# Fitting a helical minibinder to a cupin surface

A patch of greasy side chains bordered by charges poses a twofold problem: a binder must cover the nonpolar surface without crowding it or stranding a charge away from water. Here the patch lay on the strands and loops of a cupin from Halanaerobium, and the binder was a 78-residue minibinder. All structures and binding outcomes described here were computed, not measured.

Target sequence: MNIFESDEKGYKMIFSNQRWGVGYKNFSPEQSLVWQRHFESDEGFILLSGECCLLTKDGEKIELTWLEKGKFYLVKRNEWHFNLMFKDAEIFIVENNDVDDSNTENIKLKEREVNYLKQNNKVLKLISEIS

Starting binder: NEEEKQEFIDFLRALVANSPGFTPEARARLYRILDQAERSPDLDFAFYPAAHAFALLVIEWRRARRAAGRGRGRGRRR

Folding the sequences together gives this model.
Amino acid sequence: MNIFESDEKGYKMIFSNQRWGVGYKNFSPEQSLVWQRHFESDEGFILLSGECCLLTKDGEKIELTWLEKGKFYLVKRNEWHFNLMFKDAEIFIVENNDVDDSNTENIKLKEREVNYLKQNNKVLKLISEIS
Amino acid sequence: NEEEKQEFIDFLRALVANSPGFTPEARARLYRILDQAERSPDLDFAFYPAAHAFALLVIEWRRARRAAGRGRGRGRRR
């Protein structure tokens, strides 16, 4: 039974019904620095193991939230976000099944935003390893 | 809707009941968490508690597996 553990890198949907699902995601060296938002639904994140930082922004303010194991974090619709996953990180992602390119926007981080994030030593080290 | 929530809760209960490695105490705790998720009143917020319970179930399952491994003498830690 692989539902509790996965050897696959990246994202995998592990439960789905007609409206929403739970995905599993682990570290991938191919992570990209891209802000994402969903126009029509909120999204939930739960850290299972390892380290993961949830980044959100509101206008020019960027907030770094270091996830605590087993706690639920909610990102509201239209809120810009992305997760920085460290090598041992495993998370659950809770989202609506109708999330796709038609209701999602992706924007690459600006150079200024990347430079800002690199001021955090842990983030700097991770960014140098995933690029 | 209520049917979709109930499907997920039923799936999780089956996982708790049928997965090896849980102690009776861990199973009881997980059932209480699932009962709370089942009673959540708002459909939009009801699946968040259920998904949260799922994450906690996985975490408890992994903890139970590690304890059983230690109890079976892997690496002779006793």
């Amino acid at each position: 039974m692989n539902i509790f553990e996965s050897d696959e890198k990246g994202y995998k949907m592990i439960f789905s019904n007609q409206r929403w699902g739970v995905g599993y995601k682990n570290f991938s060296p191919e992570q990209s620095l891209v802000w994402q938002r969903h126009f029509e639904s909120d999204e939930g994140f739960i850290l299972l193991s390892g380290e993961c930082c949830l980044l959100t922004k509101d206008g020019e303010k960027i907030e770094l939230t270091w996830l605590e194991k087993g706690k639920f974090y909610l990102v509201k619709r239209n809120e810009w976000h992305f997760n920085l996953m460290f090598k041992d990180a495993e998370i659950f992602i809770v989202e609506n099944n109708d999330v796709d390119d038609s209701n999602t926007e992706n924007i690459k981080l600006k150079e200024r935003e990347v430079n800002y994030l690199k001021q955090n030593n842990k983030v700097l080290k991770l960014i140098s390893e995933i690029s | 809707n209520e049917e979709e929530k109930q499907e997920f809760i039923d799936f999780l209960r089956a996982l708790v009941a049928n997965s090896p490695g849980f102690t009776p105490e861990a199973r009881a705790r997980l059932y209480r968490i699932l009962d709370q998720a089942e009673r959540s009143p708002d459909l939009d917020f009801a699946f968040y508690p259920a998904a949260h319970a799922f994450a906690l179930l996985v975490i408890e399952w992994r903890r139970a597996r590690r304890a059983a491994g230690r109890g079976r003498g892997r690496g002779r830690r006793r």

Each step was compared with the reference, the best design up to that point. Residues belong to the binder unless marked as the target's.

## Step 1: F11Y+L56P+V58P

In helix 1, F11 touched target F15. In helix 3, L56 met target G70, and V58 met target F4 and F92. Predicted affinity decreased, and no reliable pose emerged. Proline lacks a backbone amide hydrogen, so these substitutions probably disrupted the main binding helix.

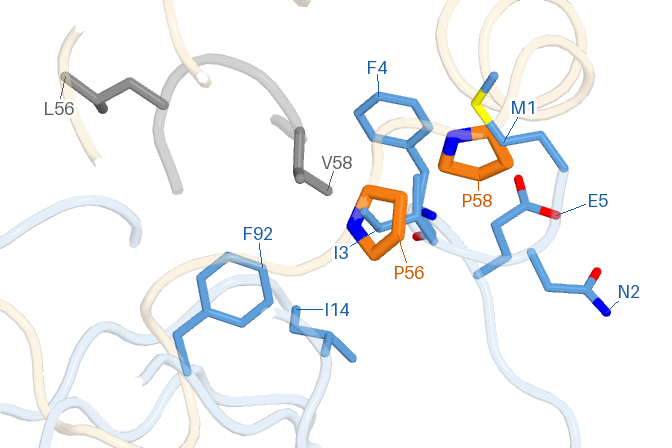
V58P and L56P overlaid on the reference pose near target F4 and F92, with old side chains gray, new ones orange and target residues blue. Only one of the repeated predictions is pictured each time, with dashes for its possible hydrogen bonds; only those that persist from model to model count as bonds in the text.

## Step 2: D44S+L56I+R62F

Along helix 3, D44 formed a salt bridge with target R19, L56 touched target G70, and R62 paired with target E90 while hydrogen-bonding to the target F4 backbone. The variant ranked lower, with its placement uncertain. Losing both salt bridges was a plausible cause.

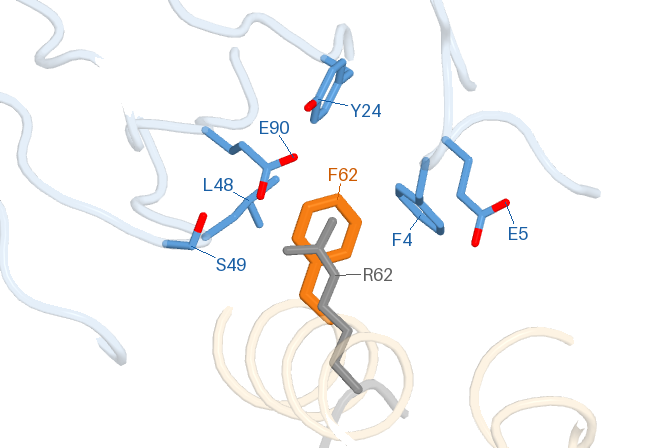
R62F near target F4, E5 and E90.

## Step 3: R62E+G75R

R62 was the partner of target E90, while G75, in the tail, had no lasting contact. This design was predicted to bind worse and could not be placed reliably. Glutamate may have been repelled by target E5 and E90.

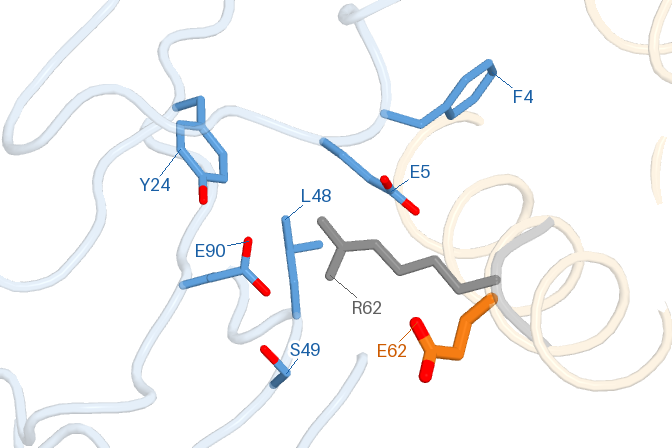
R62E overlaid on the reference pose near target E5 and E90.

## Step 4: N1G+P24R+F54W

N1 grazed target R19, P24 in helix 2 made no lasting contact, and F54 in helix 3 lay against target I14, V22 and F92. Predicted affinity increased greatly, making this the reference. W54 kept those partners and added target F15, while L43, F47 and H52 gained packing. G1 only brushed the target and R24 stayed clear, so the larger indole ring was the likeliest contributor, though it was not tested alone.

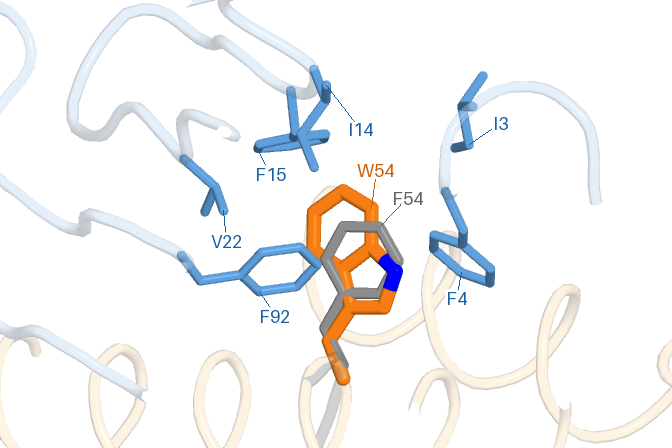
F54W among target I14, F15, V22 and F92.

## Step 5: L15G+Y48F+L57E

L15 skimmed target M1, Y48 rested on target F72, L74 and V94, and L57 had no persistent partner. The design ranked far lower and lacked a dependable pose. Glycine may have loosened helix 1, though the lost tyrosine hydroxyl or added charge could also have mattered.

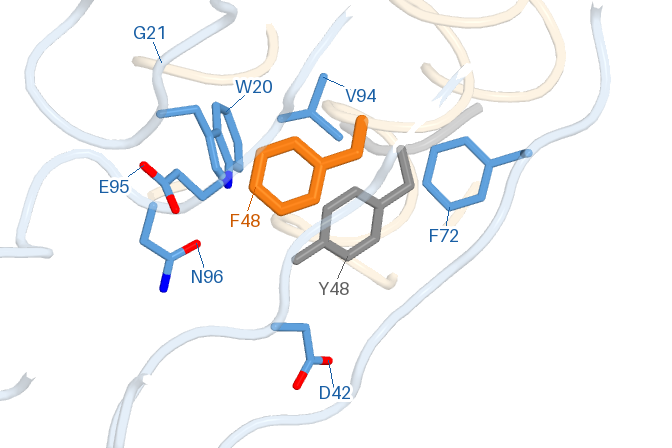
Y48F overlaid on the reference pose near target D42, F72 and V94.

## Step 6: L15Q+P49I+R78Q

L15 lay at the fringe of target M1; neither P49 in helix 3 nor terminal R78 engaged the target. The variant was predicted to bind better and became the reference. None of the new residues made lasting contact. F47 gained target F15 and G21, while F11 left target F15 and E4 lost its backbone hydrogen bond with target N17. Removing proline may have made helix 3 more regular.

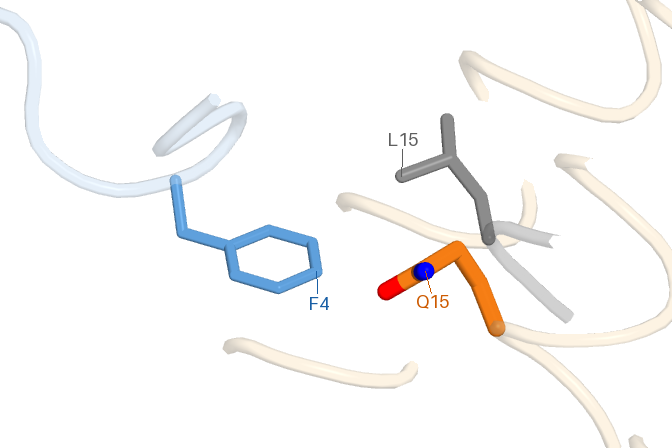
L15Q near target F4.

## Step 7: E4R+A55V+R62H

E4 in helix 1 touched target N17 and Q18, A55 sat against target I46 and F92, and R62 paired with target E90. Predicted affinity fell sharply, leaving no trustworthy pose. Branched valine may have crowded the interface, and histidine would poorly replace arginine's reach and charge.

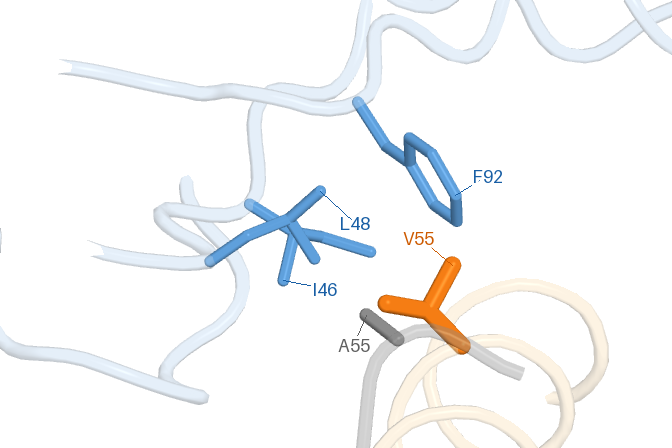
A55V facing target I46, L48 and F92.

## Step 8: F11Y+A55K

F11 now touched target M1, and A55 faced target I46 and F92. The pair was predicted to destabilize the complex greatly, and the binder's position was unresolved. Lysine probably put too much bulk, as well as charge, against a nonpolar surface, although Y11 may have contributed.

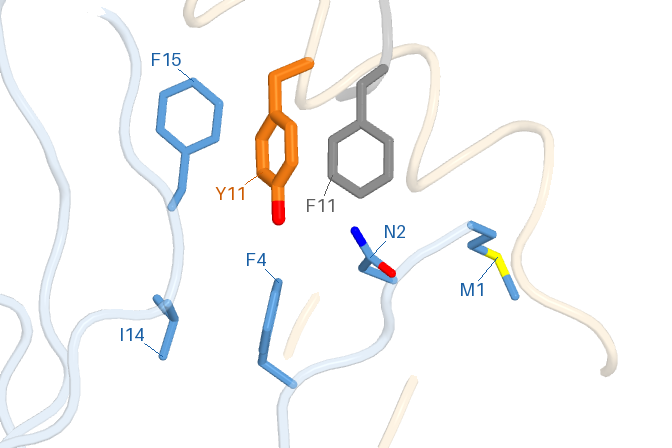
F11Y near target M1, F4 and F15.

## Step 9: E4Q+F8R

In helix 1, E4 met target N17 and Q18, and F8 met target F15. Predicted affinity was essentially unchanged, so the reference stayed. Q4 retained target N17 and R8 still lay against target F15, suggesting that arginine's hydrocarbon stem could stand in for the ring.

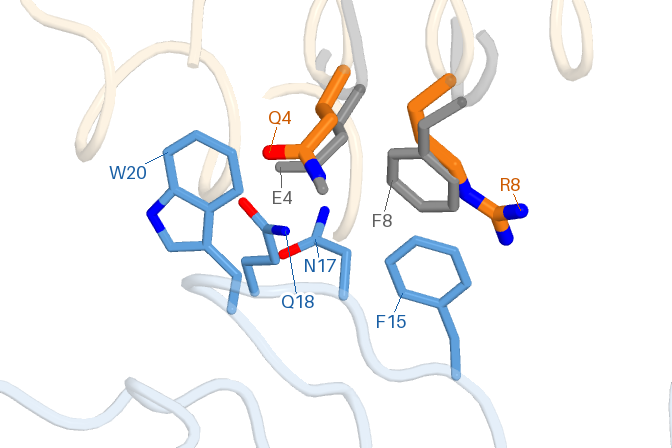
E4Q and F8R near target F15, N17 and Q18.

## Step 10: E4T+F47W+L57I

E4 bordered target N17 and Q18, F47 covered target F15, W20, G21, V22 and V94, and L57 now reached target F4. The variant ranked about level and was not kept. T4 only grazed target N17, and I57 lost contact. W47 held target F15 and W20 but traded the rest for target N17, while D44 gained packing on target W20. Gains and losses may have cancelled.

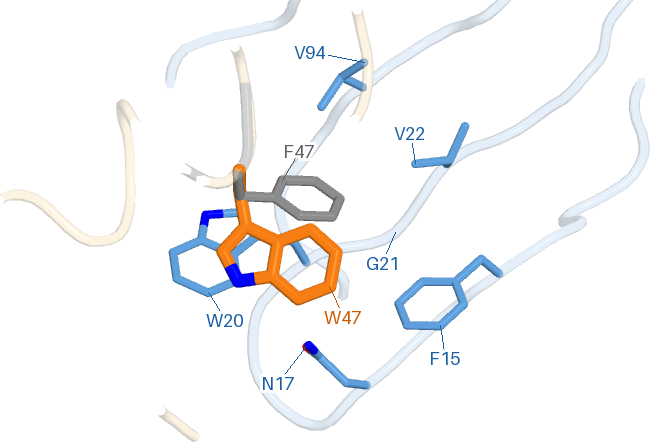
F47W near target F15, N17 and W20.

## Step 11: I33M+A46G

Neither I33 in helix 2 nor A46 in helix 3 had a regular target partner. The design ranked higher and became the reference. Both positions stayed off the interface, but L43 gained target R19, V58 gained target F92, and F47 lost target G21. The helices may have settled differently; the contacts gave no clear explanation.

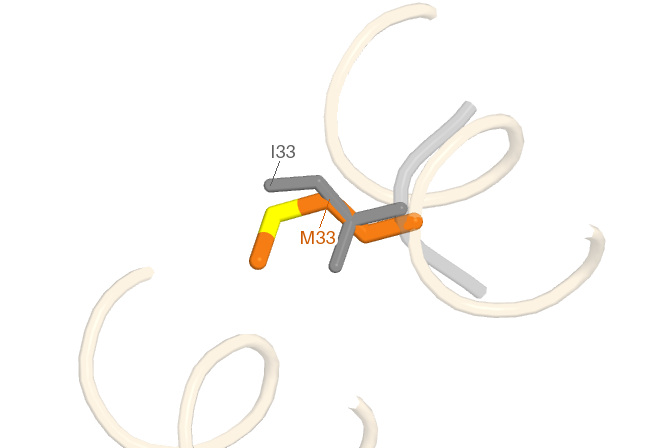
I33M, with no target residue close enough to be drawn.

## Step 12: D44Y+A51F+V58K

D44 paired with target R19 and hydrogen-bonded to target W20, A51 touched target V94, and V58 touched target F92. Predicted binding was far worse, with no credible pose. Plausible causes included the lost salt bridge, crowding by F51 and a charge against target F92.

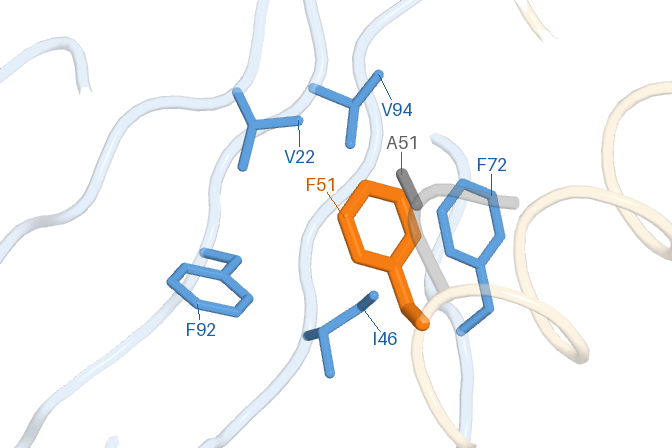
A51F among target V22, I46, F92 and V94.

## Step 13: K5Y+A55F+I59L

K5 in helix 1 lay on target W20, A55 on target I46 and F92, and I59 on target L48 and K69. The variant ranked much lower. Y5 kept its partner, L59 kept only target K69, and F55 additionally reached target L47, L48, K69 and G70. However, F47, H52 and L56 each lost packing, suggesting that the ring wedged helix 3 away.

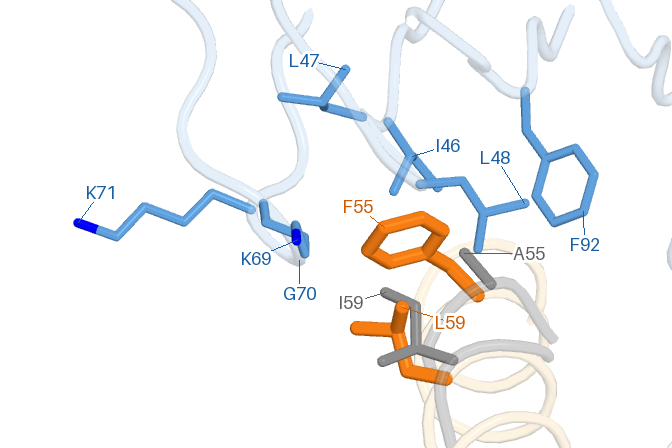
A55F and I59L near target I46, L48, K69 and F92.

## Step 14: D44A+Y48K+A55V

D44 bonded to target R19 and W20, Y48 covered target F72, L74 and V94, and A55 met target I46 and F92. Predicted affinity dropped steeply, and the pose was indeterminate. Losing the acid, losing the ring and enlarging position 55 could each have contributed.

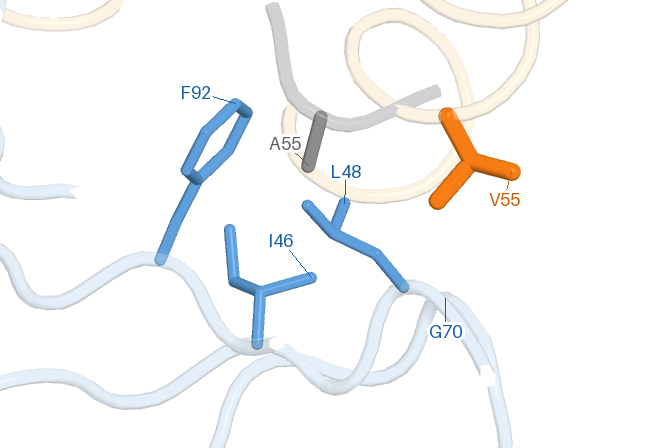
A55V near target I46, G70 and F92.

## Step 15: F8I+L43F+F47H

F8 touched target F15, L43 touched target R19 and W20, and F47 spanned target F15, W20, V22 and V94. This combination was predicted to bind worse. I8 added target W20, but F43 kept only target R19, H47 kept only target W20, and D44 lost its hydrogen bond. Smaller, polar histidine probably covered the greasy patch less well.

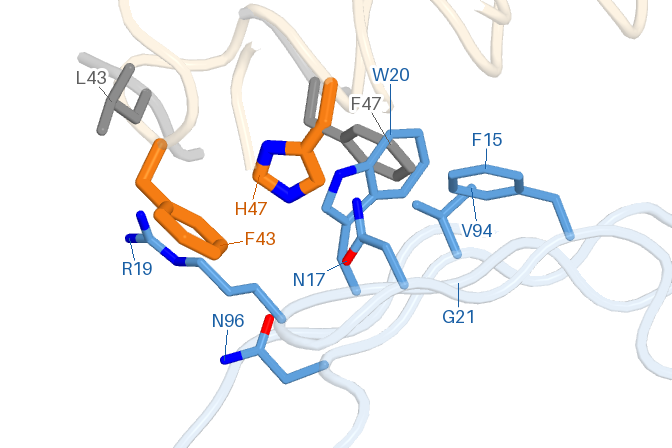
F47H and L43F near target F15, R19 and W20.

## Step 16: G1V+H52I+I59Q

G1 brushed target R19 and W20, and I59 met target L48 and K69. H52 lay against target I46 and F72 and hydrogen-bonded to the target G70 backbone. The design ranked far lower. V1 reached target R19 and helix 1 gained some packing, but I52 kept only target F72, Q59 made just glancing contacts, and L43 disengaged. The missing hydrogen bond and looser helix 3 packing probably outweighed the gains.

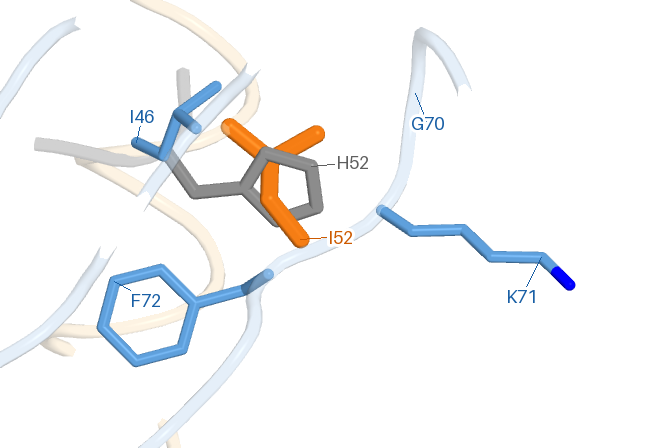
H52I near target I46, G70 and F72.

## Step 17: A51G+R62S+R65N

A51 touched target V94, while R62 and R65, late in helix 3, paired with target E90 and E5 respectively. The substitutions were predicted to destabilize the complex severely, and no convincing pose remained. Both salt bridges were forfeited, and glycine may have weakened the helix.

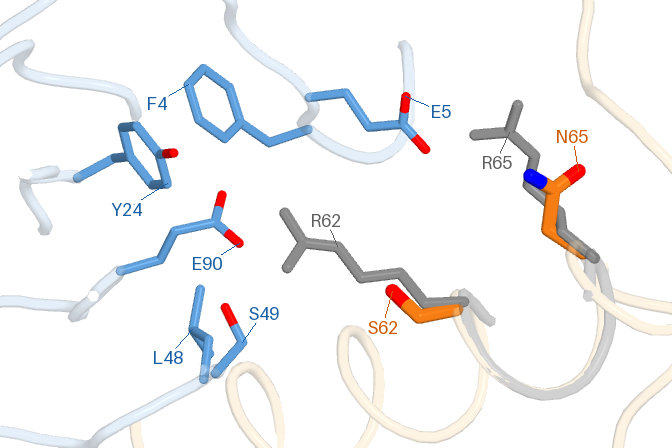
R62S and R65N overlaid on the reference pose near target E5 and E90.

## What this target wants from a binder

The best design came from step 11 and carried N1G+L15Q+P24R+I33M+A46G+P49I+F54W+R78Q. It ranked far above the start, with a confidently modelled interface.

Final binder: GEEEKQEFIDFLRAQVANSPGFTREARARLYRMLDQAERSPDLDFGFYIAAHAWALLVIEWRRARRAAGRGRGRGRRQ

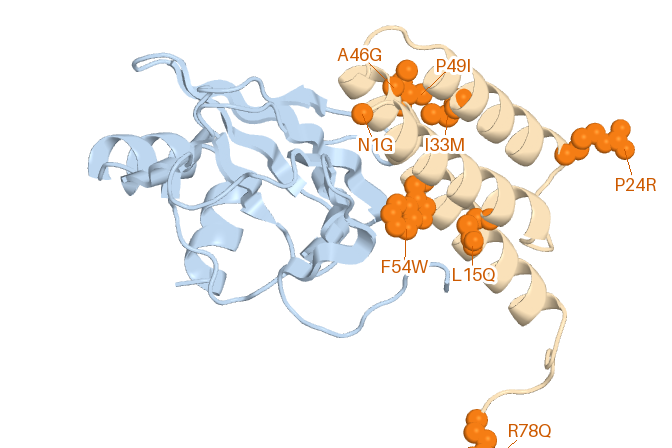
The whole final complex, with the target pale blue, the binder pale orange and side chains that differ from the start as orange spheres.

Substitutions always came in groups, so individual preferences are inferences. The predictions favored an unbroken helix 3 laying aromatic rings across the nonpolar strands: W54 on target I14, F15, V22 and F92, F47 (or tryptophan) by target F15 and W20, and Y48 on target F72, L74 and V94. Between them, they favored small alanines at 51 and 55, with nonpolar V58 and I59 alongside.

At the rim, the predictions favored D44 opposite target R19, H52 hydrogen-bonding to target G70, and R62 and R65 opposite target E90 and E5. Positions 4 and 8 were more forgiving. They argued against prolines in helix 3, extra bulk at 51 or 55, charges facing the nonpolar center and loss of the rim's salt bridges.